# Reading a Binder Interface on Acyl Carrier Protein, Swap by Swap

The target is a bacterial acyl carrier protein, a small helical protein that carries growing fatty acid chains between enzymes. The binder is a 69-residue miniprotein.

Target sequence: MDKVEIFNKIKTIITPFSKAPDAVAQATYASRFLEDLQINSARLIDIVLAFEDTFNIEISDDQADSILTIEDAVNLISSQVKTVAV

Starting binder: SGEFERQLAVAEAAGLPADMLDRFRSAAGKSAQRFLRYPRSEEGFRELEASLRSIRDVFLARYERRIAQ

Backbone model:
């Protein structure tokens, strides 16, 4: 699964949690979940759980705390998916 | 934290094993901690309640998949 596919799946997952769906539609790798995409901090836990189920990976608490931008999420997921595939 | 205890009781009644209940408590606790980082508001409280129910549903679905294998 390449980073473009991961990026698109992330956007789909987070859309229901955002108060600014247009911002999600226009999101880039630099977009911040809380500040730019207007996602409530409490819902970040929901999003991480959705990532685990969607990509069949396990995300530790320390890893989850490091996710601030879409790029952070793409890189984390990509590294875990590639490890499983190899 | 009445909503937290309510959702925990639902998960226990559904028969989630201890390891999954521990993960549920941890995830729900983190959601509550993140909620408390911001000034309280009715909207924020509703988001926390929605999060707790959603987290419960995630673990119930994971349990269903575990026992179906």
């Amino acid at each position: 699964m390449d980073k473009v596919e991961i990026f698109n799946k992330i956007k789909t997952i987070i859309t229901p949690f955002s108060k600014a769906p247009d911002a999600v539609a226009q999101a880039t790798y630099a977009s911040r979940f809380l500040e730019d995409l207007q996602i409530n901090s409490a819902r970040l836990i929901d999003i991480v759980l959705a990532f685990e189920d969607t990509f069949n990976i396990e995300i530790s608490d320390d890893q989850a705390d490091s996710i601030l931008t879409i790029e952070d999420a793409v890189n984390l997921i990509s590294s875990q998916v590639k490890t499983v595939a190899v | 934290s009445g909503e937290f205890e309510r959702q925990l009781a639902v998960a226990e009644a559904a028969g989630l094993p201890a390891d999954m209940l521990d993960r549920f408590r941890s995830a729900a606790g983190k959601s509550a901690q993140r909620f408390l980082r911001y000034p309280r508001s009715e909207e924020g409280f509703r988001e926390l309640e929605a999060s707790l129910r959603s987290i419960r549903d995630v673990f119930l679905a994971r349990y269903e998949r575990r026992i179906a294998q």

## The site

The target's surface here is mixed. Leu44, Ile45 and Leu49 offer greasy contacts, with Phe17 and Leu34 nearby. Around them sit the acids Asp46, Glu52, Asp53, Asp61 and Asp65, while Lys19 and Arg43 supply positive charge. The binder meets this surface mainly with its helices 2 and 3.

Everything below, shapes and binding effects alike, comes from computation; nothing was measured. Each mutant is compared with the working design, the best one so far. Try answering each question before reading on.

## Lys30Met and Ile55Met

Does swapping Lys30Met and Ile55Met together cost us anything in binding to the target? On the binder's helix 2, Lys30 packs against the target's Ile45 and Asp61 and forms a salt bridge with Asp61. On helix 3, Ile55 packs against Ile45 and Leu49.

Prediction: No, it gains binding. Both swaps join the working design.

Met30 keeps the packing but gives up the salt bridge, and Met55 keeps only Ile45. Elsewhere, Glu47 now also packs on Arg43, while Ser54 loses its hydrogen bond to Asp46. This tally doesn't explain the gain. Methionine's greasy side chain may simply suit Ile45, but the pair can't be split.

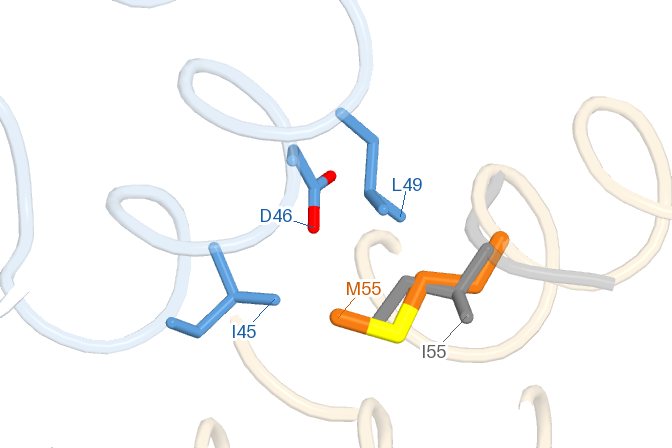
Binder swap Ile55Met beside target residues Ile45, Asp46 and Leu49, with the old side chain in gray, the new one in orange and the target's residues in blue. These views use one predicted model apiece and draw its polar contacts as dashes; the text goes by what most predictions agree on, which may be fewer bonds.

## Arg62Tyr

What does Arg62Tyr do to binding? Arg62, on helix 3, bridges to the target's Glu52 and Asp53, packs on Asp53, and hydrogen-bonds through its side chain to the backbone of Leu49.

Prediction: It weakens binding, by a large margin. Arg62 stays.

The mutant has no reliable predicted placement, so no new contacts can be read. A likely reason is charge: tyrosine is neutral and cannot replace salt bridges to two acids.

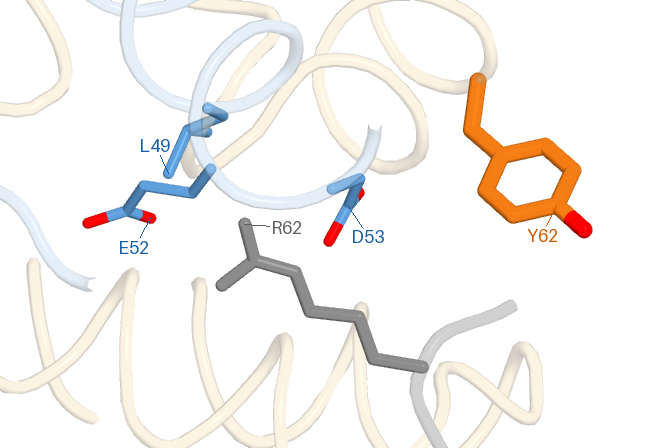
Binder swap Arg62Tyr, laid onto the earlier design's pose, near target residues Leu49, Glu52 and Asp53.

## Glu43Gln and Leu48Pro

Can you please tell me, is the mutant with Glu43Gln and Leu48Pro better, worse, or the same as the working design for binding the target? Both positions are on helix 3. Glu43 packs on and bridges to the target's Lys19; Leu48 packs on Ala42.

Prediction: Worse, and far so. The working design is unchanged.

The model gives no trustworthy position for either new residue. Proline tends to disrupt a helix, which may be much of the problem, though glutamine also lacks the charge that pairs with Lys19. The two effects remain tangled.

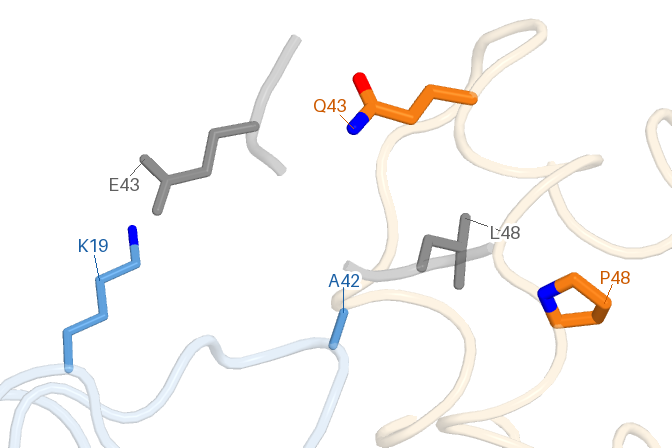
Binder swaps Glu43Gln and Leu48Pro, laid onto the earlier design's pose, near target residues Lys19 and Ala42.

## Leu48Lys and Ser51Lys

Estimate whether Leu48Lys plus Ser51Lys improves, impairs, or maintains binding. Leu48 packs on the target's Ala42. Ser51, also on helix 3, hydrogen-bonds to the backbone of Ala42 and to Asp46, and packs on Arg43.

Prediction: Likely impairs, severely. Leu48 and Ser51 are kept.

The predicted complex is too uncertain to show what the lysines touch. Lysine is much bulkier than serine and brings positive charge close to Arg43, a plausible source of trouble. Neither swap can be blamed alone.

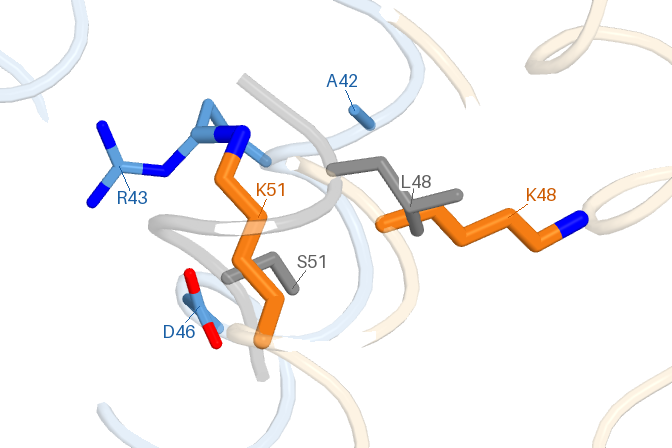
Binder swaps Ser51Lys and Leu48Lys near target residues Ala42, Arg43 and Asp46.

## Arg34Tyr and Ser54Met

Is the interaction with the target likely to be reinforced by Arg34Tyr and Ser54Met together? On helix 2, Arg34 packs on the target's Ser41, Leu44 and Ile45, bridges to Asp65, and makes a hydrogen bond from its own backbone to Ser41. On helix 3, Ser54 has only slight contact with Arg43 and Asp46.

Prediction: Yes, likely reinforced. Both swaps are carried forward.

Tyr34 keeps the packing and the backbone hydrogen bond, and replaces the salt bridge with a hydrogen bond to Asp65. Met54 now packs on Phe17 and Asp46. The added greasy contact with Phe17 may help, but credit belongs to the pair.

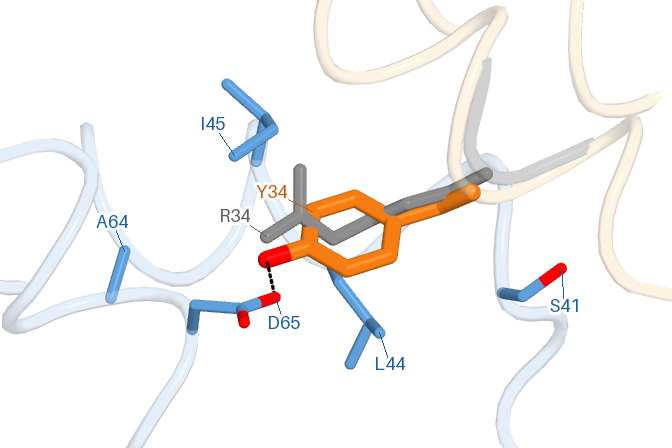
Binder swap Arg34Tyr near target residues Ser41, Leu44, Ile45, Ala64 and Asp65.

## Ala27Pro and Tyr38Glu

Rate Ala27Pro with Tyr38Glu as positive, negative, or null for affinity. Ala27, on helix 2, lies near the target's Ile45 with little real contact. Tyr38, in the loop after that helix, packs on Leu34 and Ser41.

Prediction: Negative, most likely, and strongly. Neither swap is kept.

No dependable pose emerges for the mutant. Glutamate offers charge where tyrosine offered an aromatic ring to Leu34, which probably suits that spot poorly. Proline inside a helix could do damage too, so the cause stays open.

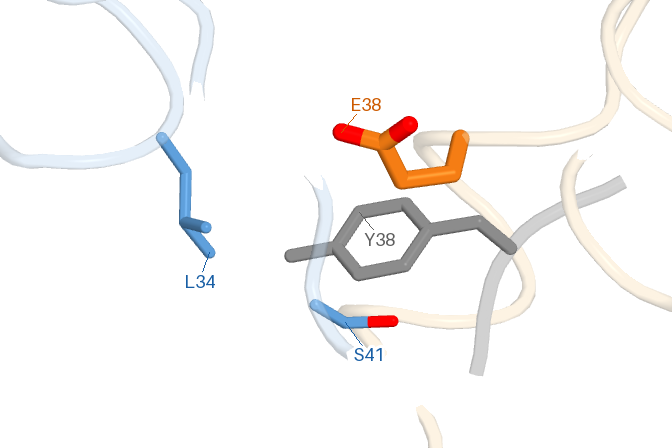
Binder swap Tyr38Glu near target residues Leu34 and Ser41.

## Met55Phe

Does Met55Phe cost us anything in binding to the target? Met55, on helix 3, packs on the target's Ile45.

Prediction: Yes, much binding is lost. Met55 remains.

Yet the contacts grow: Phe55 packs on Ile45, Asp46 and Leu49, and the binder's Arg23 gains a salt bridge with Glu52. The contacts therefore don't explain the loss. Perhaps the bulky, rigid ring fits only at some cost that a contact list doesn't show.

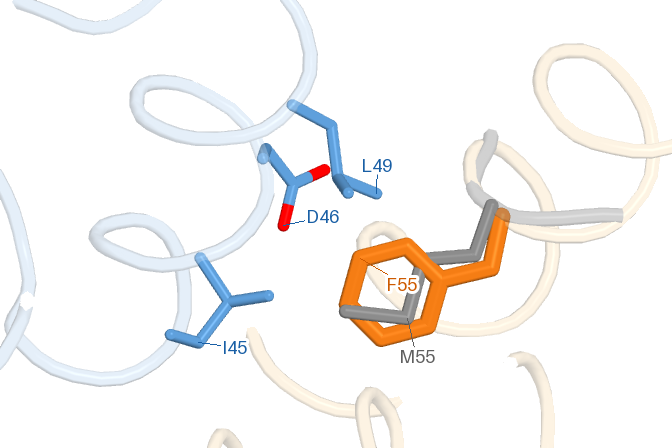
Binder swap Met55Phe near target residues Ile45, Asp46 and Leu49.

## Ala11Leu

What does Ala11Leu do to binding? Ala11 sits on helix 1 and has no lasting contact with the target.

Prediction: It strengthens binding. Leu11 enters the working design.

Leu11 doesn't touch the target steadily either, and Val58 even loses its packing on Leu49. The interface offers no explanation. Leucine is larger and greasier than alanine, so it may help the binder hold its own shape, but that is only a guess.

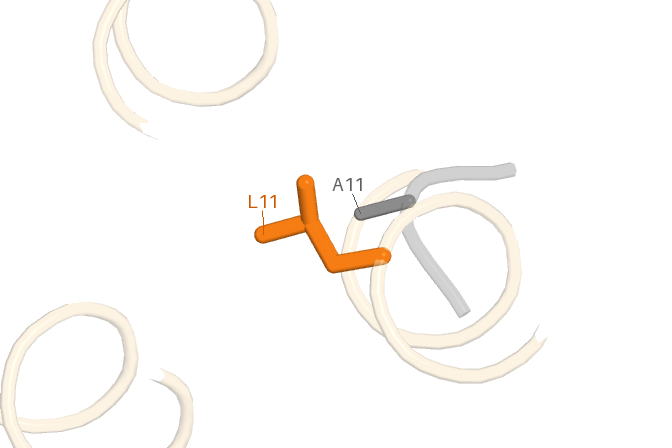
Binder swap Ala11Leu, with no target residue close enough to be drawn.

## Gly44Ala and Ala50Leu

Can you please tell me, is the mutant with Gly44Ala and Ala50Leu better, worse, or the same as the working design for binding the target? Both residues are on helix 3. Gly44 comes lightly up to the target's Asn40 and Ala42, and Ala50 to Arg43.

Prediction: Worse, by a wide margin. The small residues stay.

The listed contacts are the same after the swaps, so they don't account for the drop. Both new side chains are larger, and crowding is a possible cause. Which one matters more is unknown.

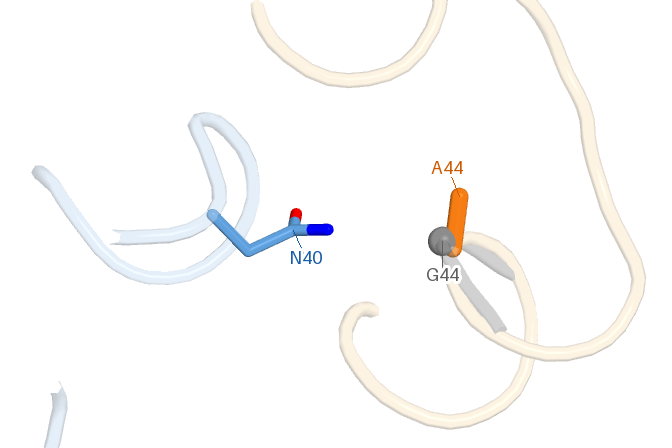
Binder swap Gly44Ala near target residue Asn40.

## Arg37Gly and Arg62Glu

Estimate whether Arg37Gly plus Arg62Glu improves, impairs, or maintains binding. Arg37, on helix 2, bridges to the target's Asp65. Arg62 bridges to Glu52 and Asp53 and hydrogen-bonds to the backbone of Leu49.

Prediction: Likely impairs, heavily. Both arginines are retained.

The mutant's placement can't be relied on. Glutamate at 62 would put negative charge beside two acids, and glycine has no side chain to reach Asp65. Loss of charge pairing fits both swaps, without dividing the blame.

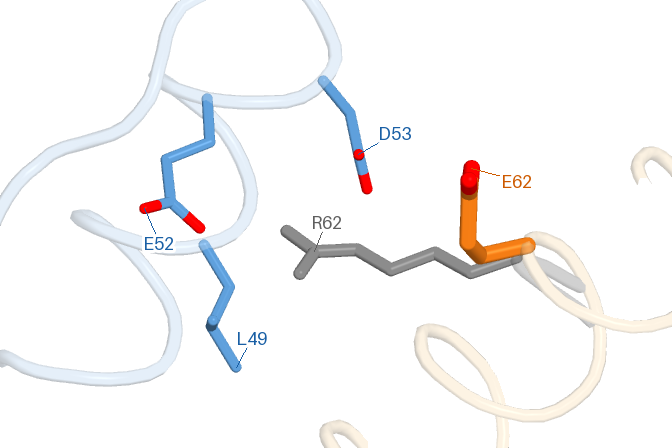
Binder swap Arg62Glu, laid onto the earlier design's pose, near target residues Leu49, Glu52 and Asp53.

## Glu47Asp and Arg62Lys

Is the interaction with the target likely to be reinforced by Glu47Asp and Arg62Lys together? Glu47, on helix 3, packs on the target's Asn40 and Arg43 and bridges to Arg43. Arg62 makes its usual links to Leu49, Glu52 and Asp53.

Prediction: No, likely undermined, and badly. The working design stands.

Again, no firm pose is available. Both swaps preserve charge, so charge alone seems not to be enough here. Aspartate is shorter than glutamate, and lysine has a different head group from arginine; either difference could matter.

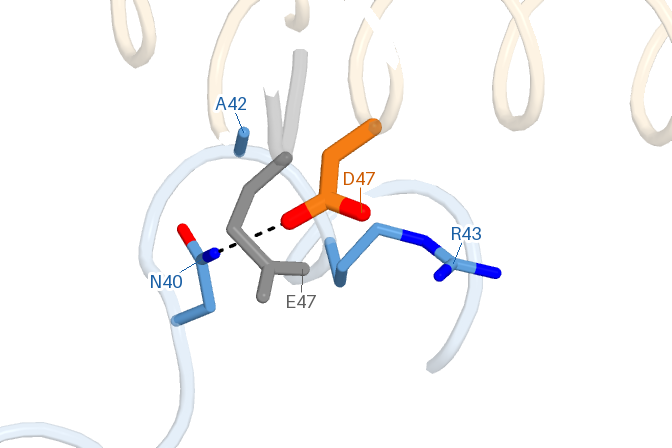
Binder swap Glu47Asp near target residues Asn40, Ala42 and Arg43.

## Met30Ile and Val58Thr

Rate Met30Ile with Val58Thr as positive, negative, or null for affinity. Met30 packs on the target's Ile45 and Asp61. Val58, on helix 3, has only passing contact with Leu49 and Asp53.

Prediction: Negative, most likely, with a large drop. Met30 and Val58 are kept.

Ile30 holds the same two contacts, and Thr58 packs on Leu49. However, Tyr34 no longer packs on Ile45. That loss may contribute, but it seems small beside the predicted effect, which remains largely unexplained.

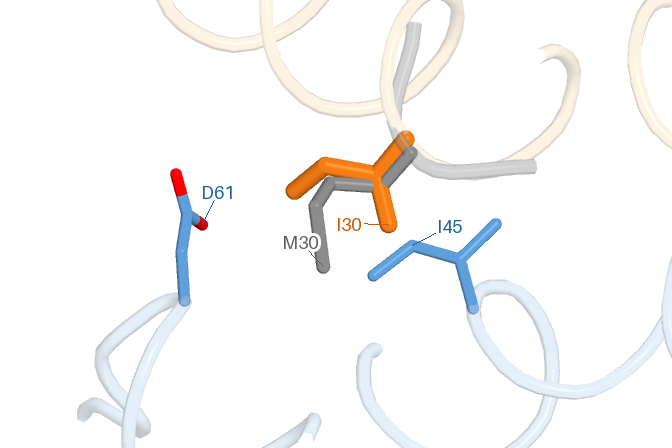
Binder swap Met30Ile near target residues Ile45 and Asp61.

## Glu47Arg and Arg62Lys

Does combining Glu47Arg with Arg62Lys cost us anything in binding to the target? Glu47 packs on Asn40 and Arg43 and bridges to Arg43; Arg62 bridges to Glu52 and Asp53 and hydrogen-bonds to the backbone of Leu49.

Prediction: Yes, a great deal of binding is lost. Neither swap goes forward.

The new side chains can't be placed with confidence. Arginine at 47 would set positive charge against the target's Arg43, a likely clash of charges. This pair alone cannot show how much Arg62Lys adds.

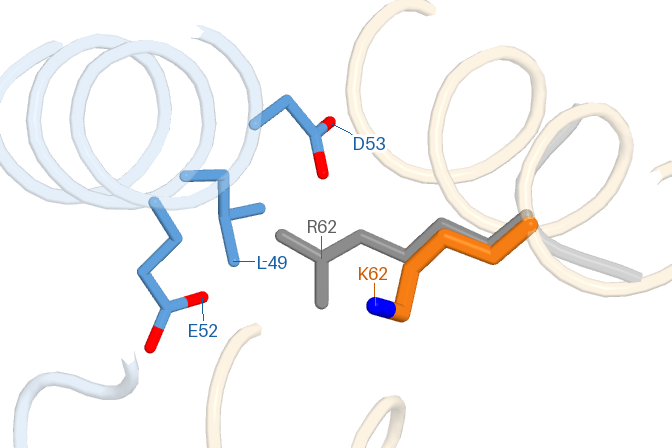
Binder swap Arg62Lys, laid onto the earlier design's pose, near target residues Leu49, Glu52 and Asp53.

## Ala27Leu

What does Ala27Leu do to binding? Ala27, on helix 2, makes only faint contact with the target's Ile45 and Leu49.

Prediction: It weakens binding, plainly though not drastically. Ala27 stays.

Leu27 packs on both residues, Met55 gains packing on Leu49, and Arg23 gains a salt bridge with Asp61 and a hydrogen bond to the backbone of Ile59. More contacts, yet a poorer prediction: the list doesn't explain it. Leucine's extra bulk may be costly here.

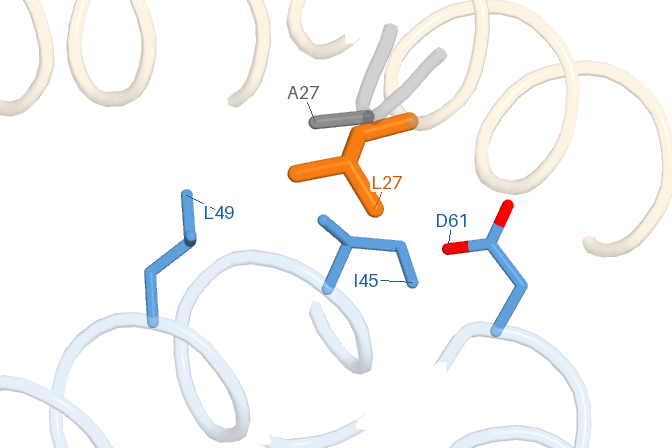
Binder swap Ala27Leu near target residues Ile45, Leu49 and Asp61.

## Tyr34Pro and Arg65Lys

Can you please tell me, is the mutant with Tyr34Pro and Arg65Lys better, worse, or the same as the working design for binding the target? Tyr34 packs on Ser41, Leu44 and Ile45, hydrogen-bonds to Asp65, and links its backbone to Ser41. Arg65, on helix 3, bridges to Asp53.

Prediction: Worse, by far. Tyr34 and Arg65 remain.

No confident contacts can be given for the mutant. Proline lacks tyrosine's ring and hydroxyl and tends to disturb helices, so it is a likely contributor. The part played by Arg65Lys is unresolved.

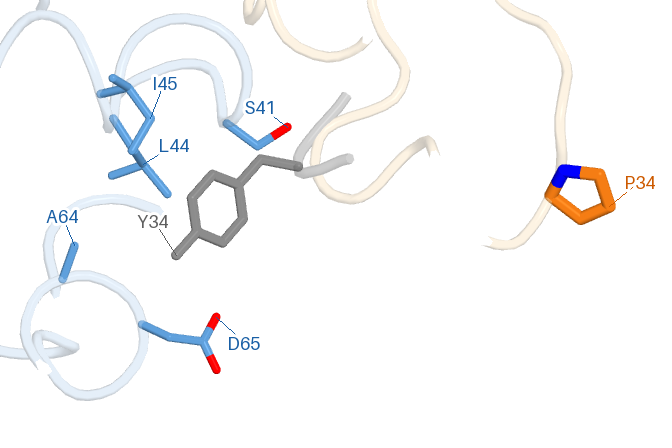
Binder swap Tyr34Pro, laid onto the earlier design's pose, near target residues Ser41, Leu44, Ile45, Ala64 and Asp65.

## Glu47Arg

Estimate whether Glu47Arg, on its own, improves, impairs, or maintains binding. Glu47 still packs on Asn40 and Arg43 and bridges to Arg43.

Prediction: Likely impairs, to a large degree. Glu47 is kept.

The mutant's pose is again unreliable. Replacing an attraction to Arg43 with a repulsion is the probable reason. Tested alone, this swap is enough for a large predicted loss, without any help from a change at Arg62.

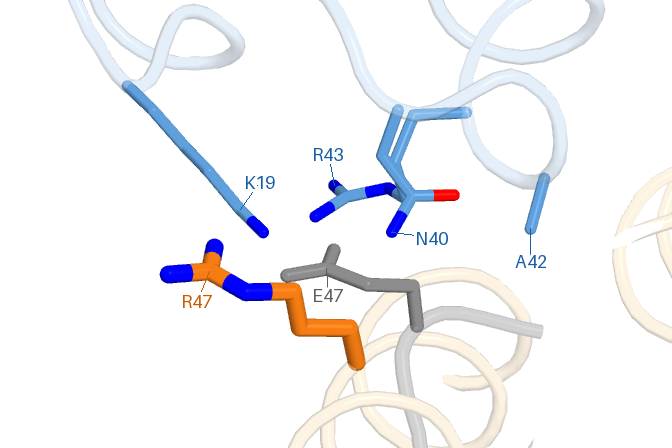
Binder swap Glu47Arg near target residues Lys19, Asn40, Ala42 and Arg43.

## Met54Val and Arg65Glu

Is the interaction with the target likely to be reinforced by Met54Val and Arg65Glu together? Met54 packs on Phe17 and Asp46, and Arg65 bridges to Asp53.

Prediction: No, likely undermined, and severely. Both residues stay as they were.

Val54 keeps Asp46 but loses Phe17, and Glu65 finds no stable partner on the target. Val58 does regain packing on Leu49. Negative charge near Asp53 is a likely liability, though the shorter Val54 may share the blame.

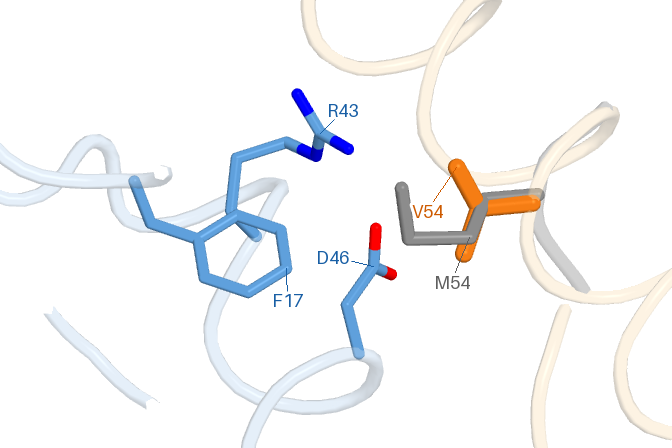
Binder swap Met54Val near target residues Phe17, Arg43 and Asp46.

## The overall best

The best design carries Ala11Leu, Lys30Met, Arg34Tyr, Ser54Met and Ile55Met. It is predicted to bind far better than the starting binder.

Final binder: SGEFERQLAVLEAAGLPADMLDRFRSAAGMSAQYFLRYPRSEEGFRELEASLRMMRDVFLARYERRIAQ

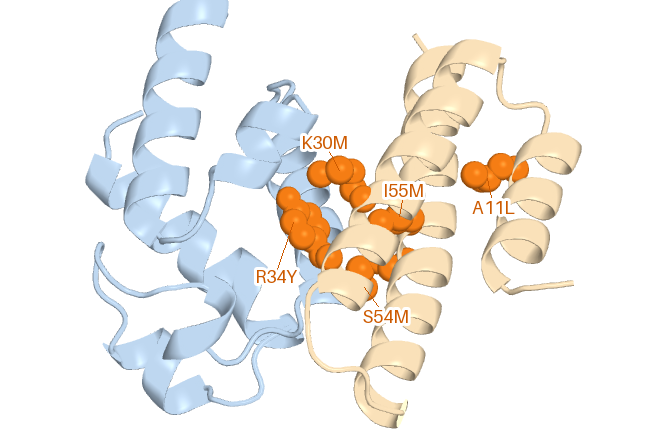
The whole final complex, with the target in pale blue, the binder in pale orange, and the side chains that differ from the start as orange spheres.

## What this target wants from a binder

The predictions favor matching charge along helix 3. Glu47 opposite the target's Arg43 has the clearest support, since reversing its charge alone is predicted to be very harmful. Arg62, facing Glu52 and Asp53, is next: tyrosine alone fails there, and glutamate and lysine fail in company. Arg65 by Asp53, Arg37 by Asp65 and Glu43 by Lys19 look useful too, but were changed only alongside other residues.

In the greasy middle, the predictions favor methionine at 30, 54 and 55, and tyrosine at 34 and 38. Only Met55 over phenylalanine is tested alone; the rest comes from pairs. Ser51, with its hydrogen bonds to Ala42's backbone and Asp46, appears best left small and polar, with the same caution.

What to avoid: charge facing like charge, proline within the helices, and bulk added merely to gain contacts. Ala27Leu and Met55Phe both touch more of the target and are still predicted to bind less well. Ala11Leu teaches the reverse: a residue away from the interface can improve the prediction, for reasons the contacts don't reveal.